Student: The target is a Transposase IS200-like domain-containing protein from the Bacteroidota/Chlorobiota group: MKNNRKHIREKKHRLRPELYTGERIVAYTGNVKNRDFLFSNDRAFYQIEKILLEALAAHNCDAYVYLFMPDHFHFILTGKNAKSNIKKCIDSFKQKSGYWLYKNLPDFKWQKDYYDHILRSDKDLSNQIRYILNNPVKAGLVNCWKKYKMRGSTIYNLDEWD

The starting design is a 75-residue minibinder: SELEQKLANFRKTMRAKFDETEQKIRETIAVMEEKGDDAEEEKKIFEELQEEIQGLEKEYYKTHHELEQMIAASQ

How does it sit?

Tutor: Every structure and outcome here is computed, not measured. Helix 1 lies against target H72, Y115 and H117. Along helix 2, Q54 hydrogen-bonds to target N135, while Y60, Y61 and H64 gather around target F37.

Student: Would A16→P be preferred over the starting design?

Tutor: Yes, it is predicted to bind far better, and becomes our baseline. In helix 1, A16 only grazes target Y115, and proline has no lasting contact. However, the pose shifts, and binder R11 gains a hydrogen bond to target N34's backbone. Proline may bend the helix favorably.

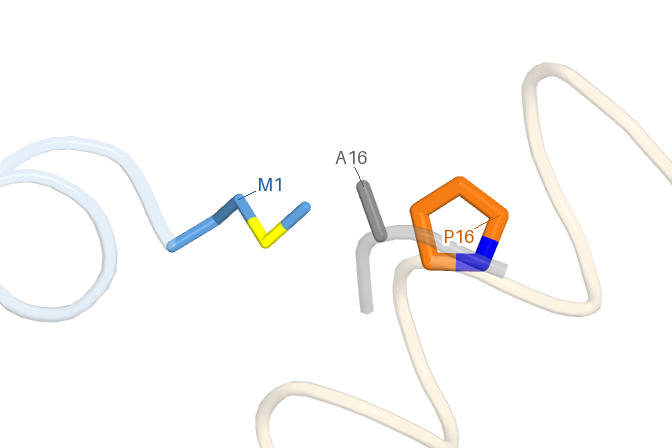
A16→P near target M1, with the old binder laid onto the new pose (old side chain gray, new orange, target blue). Each close-up shows one of several predicted models, with close polar atoms joined by dashes; the description keeps to bonds found in a majority of the models.

Student: Would one expect R15→L/K58→M to bind less well than the baseline?

Tutor: Yes, much weaker binding is expected. In the baseline, R15 rests against target R35, and K58, in helix 2, against target A139. The mutant cannot be placed reliably, so contacts don't reveal which mutation hurts.

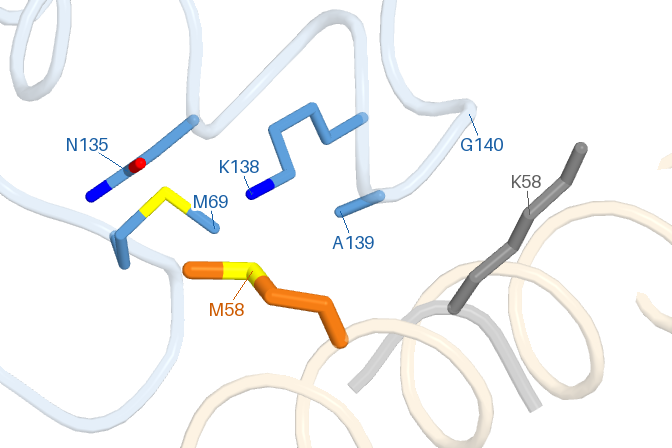
K58→M with target M69, N135, K138, A139 and G140.

Student: Were the binder to carry R15→I, how would it fare?

Tutor: It is predicted to match the baseline. Isoleucine still touches target R35 without bringing two positive charges together. Losses elsewhere, including binder E57's hydrogen bond to target H72, may offset that relief.

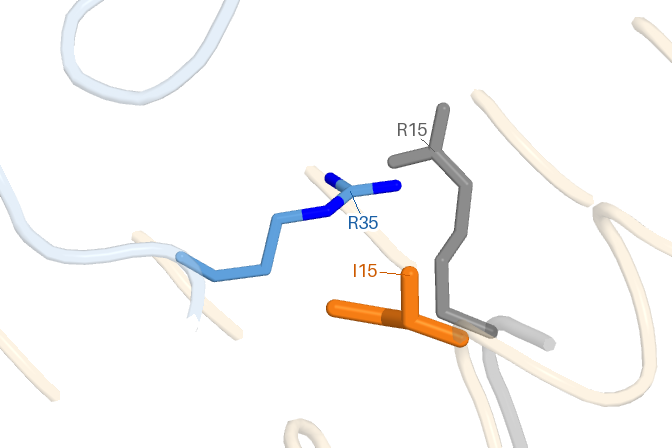
R15→I beside target R35.

Student: What is your verdict on E33→Q/Y60→K: help, hindrance or neither?

Tutor: A predicted help, and both mutations enter the baseline. In helix 1, E33 has no stable contact, whereas glutamine brushes target H117, I118 and R120. Lysine keeps tyrosine's hydrogen bond to target R35's backbone and adds a salt bridge to target D71. The pose shifts, bringing binder F18 against target R35 and binder E22 to target N31. This mutant alone cannot apportion the credit.

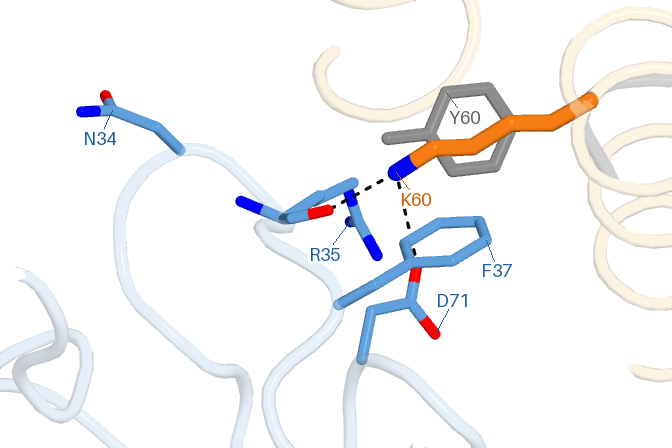
Y60→K with target N34, R35, F37 and D71.

Student: Does E47→S make the binder less effective?

Tutor: No, it is modelled as about equally effective, and the baseline stays. E47, in helix 2, hydrogen-bonds to target N127, while the shorter serine finds no steady partner. That bond appears dispensable.

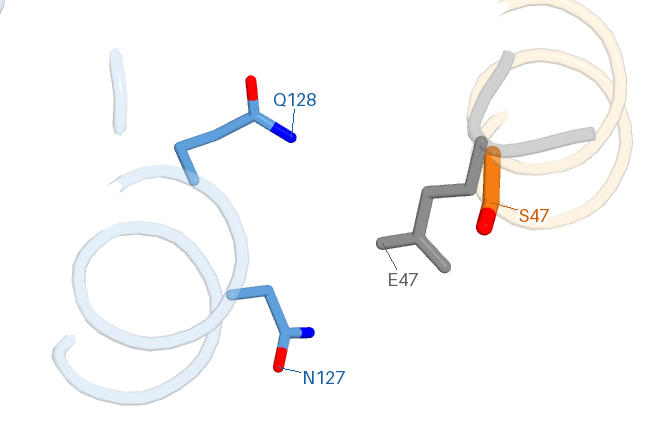
E47→S with target N127 and Q128.

Student: Suppose E22→Y were introduced. What would happen?

Tutor: Predicted binding would weaken greatly. From helix 1, E22 hydrogen-bonds to target N31 and forms a salt bridge with target R35. Tyrosine keeps only the contact with target Y115. Binder K60 also loses its backbone bond to R35 and sits near that residue's like charge. The acid probably helps organize this positive patch.

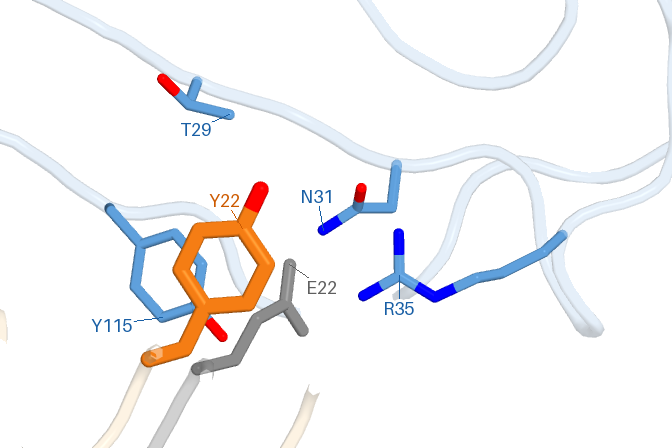
E22→Y with target T29, N31, R35 and Y115.

Student: Would Q33→H/F46→S be preferred over the baseline?

Tutor: No, the baseline is predicted to bind far better. Q33 only skims the target, while F46, in helix 2, leans on target H117. Losing that ring could plausibly hurt, but the mutant has no trustworthy pose, and neither mutation is isolated.

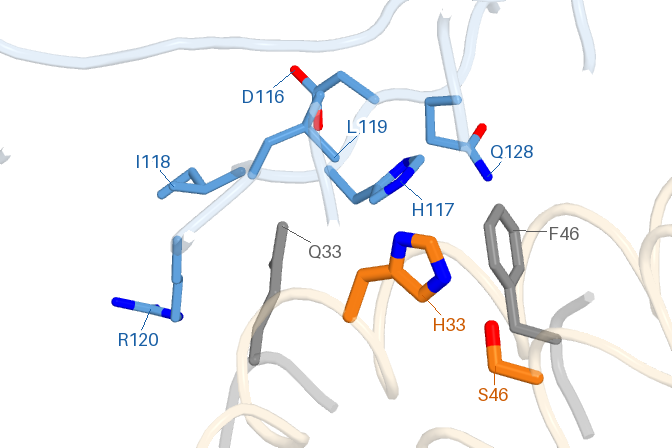
Q33→H/F46→S laid onto the earlier pose, with target H117, I118, R120 and Q128.

Student: Is K43→Y expected to bind less well than the baseline?

Tutor: Yes, weaker binding is predicted. K43, in helix 2, forms a salt bridge with target D124, whereas the uncharged tyrosine lies against target R120. Binder E40 gains a salt bridge to R120, apparently too little to compensate.

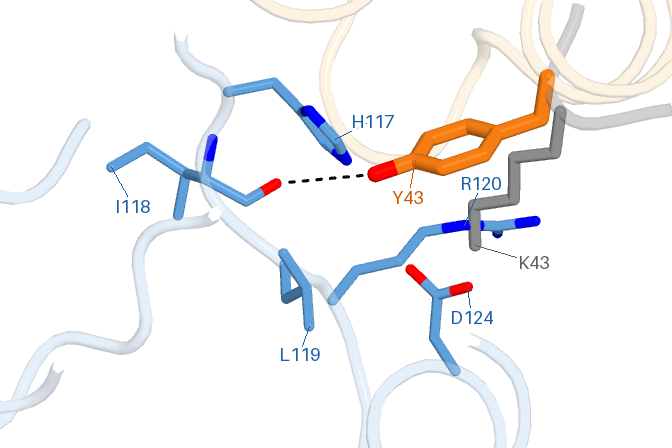
K43→Y with target H117, R120 and D124.

Student: How would a binder carrying H64→F fare?

Tutor: On par with the baseline, by prediction. Either ring rests against target F37 from helix 2, so phenylalanine seems to add little. Binder R15's hydrogen bond to target N34 disappears without evident cost.

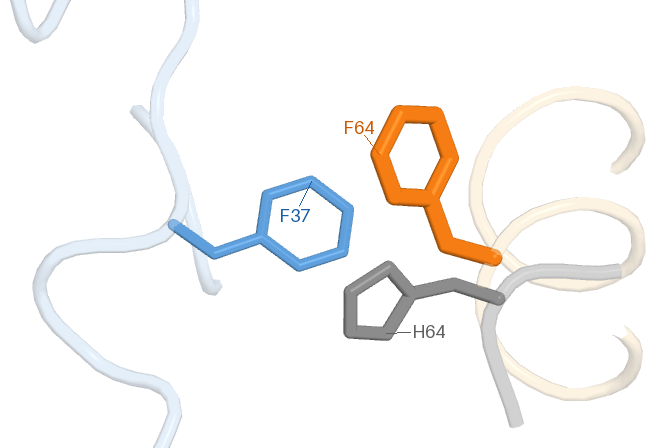
H64→F beside target F37.

Student: Is Q50→M/K58→M a help, a hindrance or neither?

Tutor: A large predicted hindrance. These helix 2 positions still touch target Y131 and A139 respectively, but Q50's hydrogen bond to target Q128 goes, as does binder E47's to target N127. Losing the glutamine may matter, yet K58→M appears in both this and an earlier poor mutant, so either could be responsible.

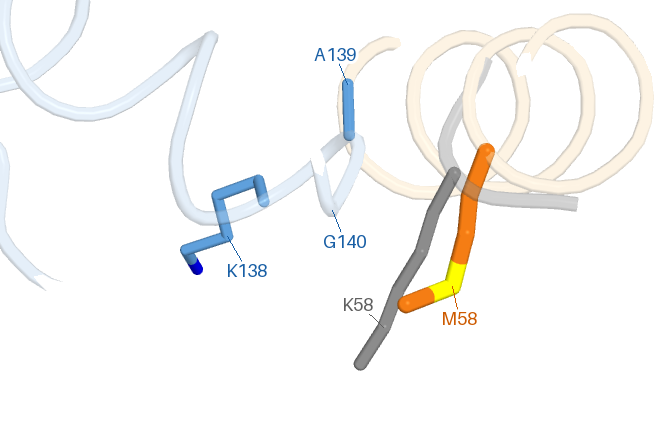
K58→M with target K138, A139 and G140.

Student: Does K60→Y render the binder less effective?

Tutor: No, it is predicted to be far more effective, and becomes the baseline. The restored tyrosine gives up the salt bridge to target D71, keeps the contact with target F37 and the bond to target R35's backbone, and also lies against R35. Binder R11 gains a hydrogen bond to target N34's backbone and a salt bridge to target D36. A broad ring seems to suit this spot better than a charge, which suggests that E33→Q drives the earlier gain.

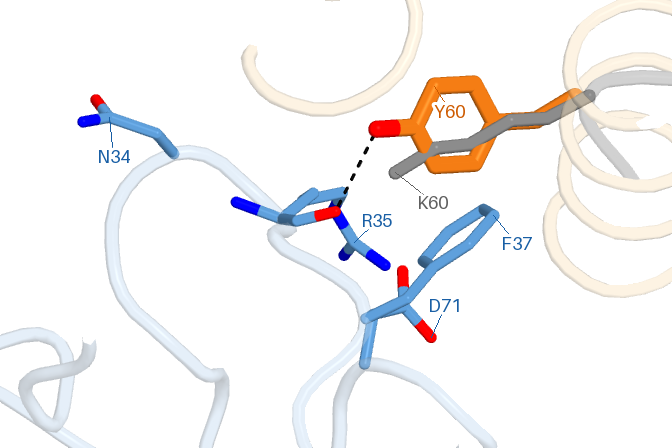
K60→Y with target N34, R35, F37 and D71.

Student: Suppose the binder had E57→D. What then?

Tutor: Little change in binding is predicted. E57, in helix 2, hydrogen-bonds to target H72 and N135. The shorter aspartate loses both bonds and sits near the like charge of target D71. The contacts don't explain why this is tolerated.

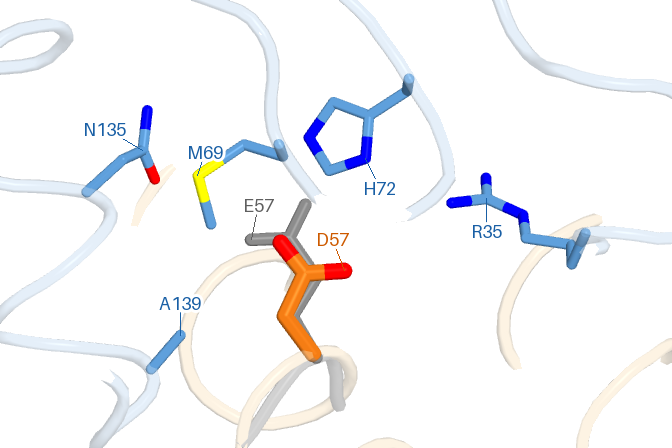
E57→D with target R35, M69, H72, N135 and A139.

Student: Would Q54→Y be favored over the baseline?

Tutor: No, the baseline's computed binding is better. Tyrosine still reaches target Y131, N135 and K138 from helix 2, but both Q54's and E57's hydrogen bonds to N135 vanish. Since E57→D sheds the latter harmlessly, the glutamine's amide is probably the more important loss.

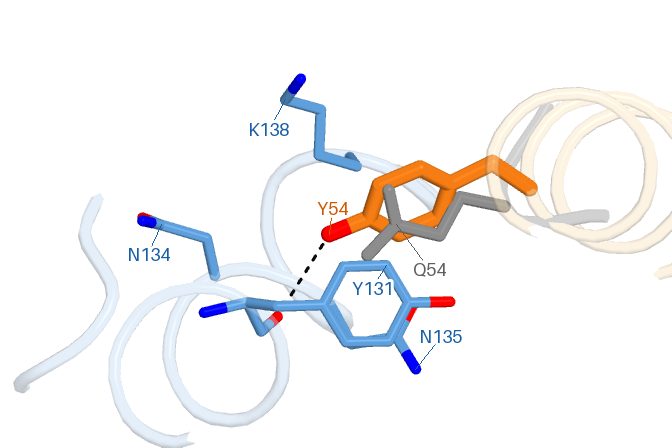
Q54→Y with target Y131, N134, N135 and K138.

Student: Would one expect F18→D/E57→Q to bind less well?

Tutor: Yes, far weaker binding is expected. In helix 1, aspartate replaces F18's ring contact with target R35 by a salt bridge, while binder E22 loses its own bridge to that arginine. Q57 keeps the bond to target H72 but not to N135. The two acids may compete for R35, though the mutations' effects cannot be separated.

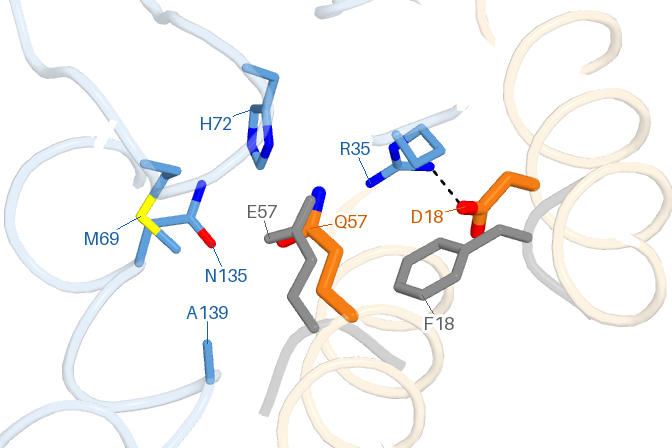
F18→D/E57→Q with target R35, M69, H72 and N135.

Student: Were the binder to carry R15→S, how would it compare?

Tutor: About level in predicted binding. R15's hydrogen bond to target N34 goes, and serine makes no persistent contact. Together with R15→I, this suggests the arginine contributes little overall.

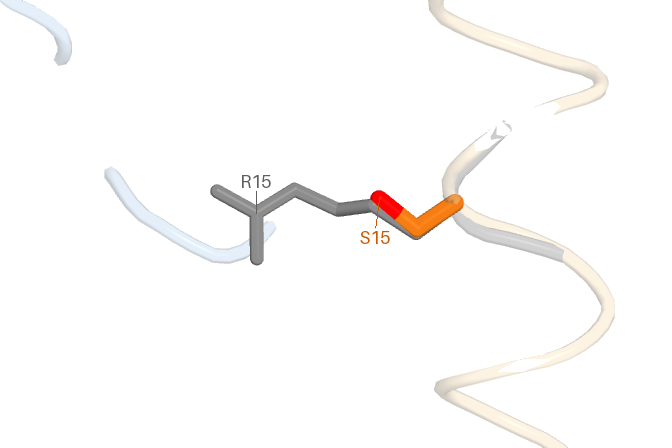
R15→S, with the old binder laid onto the new pose.

Student: And your verdict on G36→Q/E57→M?

Tutor: A large predicted hindrance. G36, in the binder's loop, lightly touches target R120, and glutamine loses even that. Methionine trades E57's hydrogen bonds for nonpolar contact with target F37, P70 and L141, while helix 1 loses contacts with target N34, D113 and Y115. The loop may need glycine's flexibility, or methionine may disturb the fit.

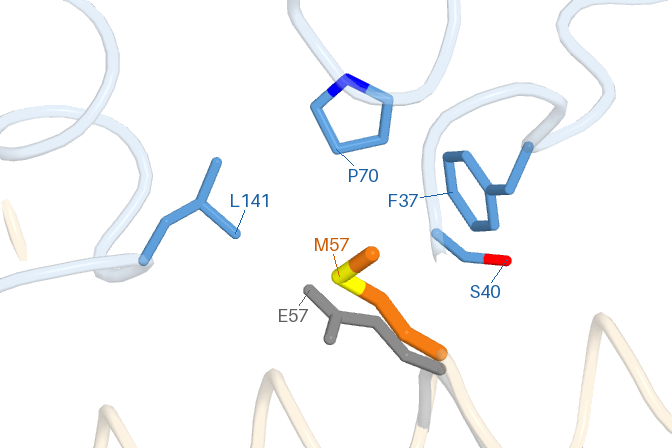
E57→M with target F37, S40, P70 and L141, the old binder laid onto the new pose.

Student: Which design comes out best overall?

Tutor: The one carrying A16→P/E33→Q, with the original tyrosine at position 60. It has a confidently modelled interface and is predicted to bind far better than the start: SELEQKLANFRKTMRPKFDETEQKIRETIAVMQEKGDDAEEEKKIFEELQEEIQGLEKEYYKTHHELEQMIAASQ

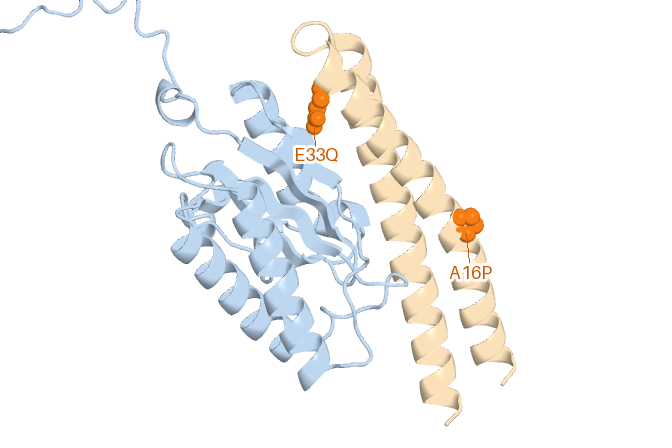
The final complex, target pale blue and binder pale orange, with side chains that differ from the start as orange spheres.

Student: So what does this target want from a binder?

Tutor: The predictions favor proline at binder position 16 and glutamine at 33, perhaps for their effect on the pose, since they hardly touch the target. Around target R35 and F37, they favor an acid at 22 and tyrosine over lysine at 60. Elsewhere, they favor a positive charge at 43 for target D124 and a hydrogen-bonding amide at 54 for target N135. Binder Y61 nestles among target F37, M69, P70 and L141, though no mutant tests it.

They disfavor tyrosine in place of the polar side chains at 22, 43 and 54. Binder F18, G36, F46, Q50 and K58 are safest kept, although the evidence comes only from paired mutations. Positions 15, 47 and 64 look more forgiving, and 57 accepts the shorter acid.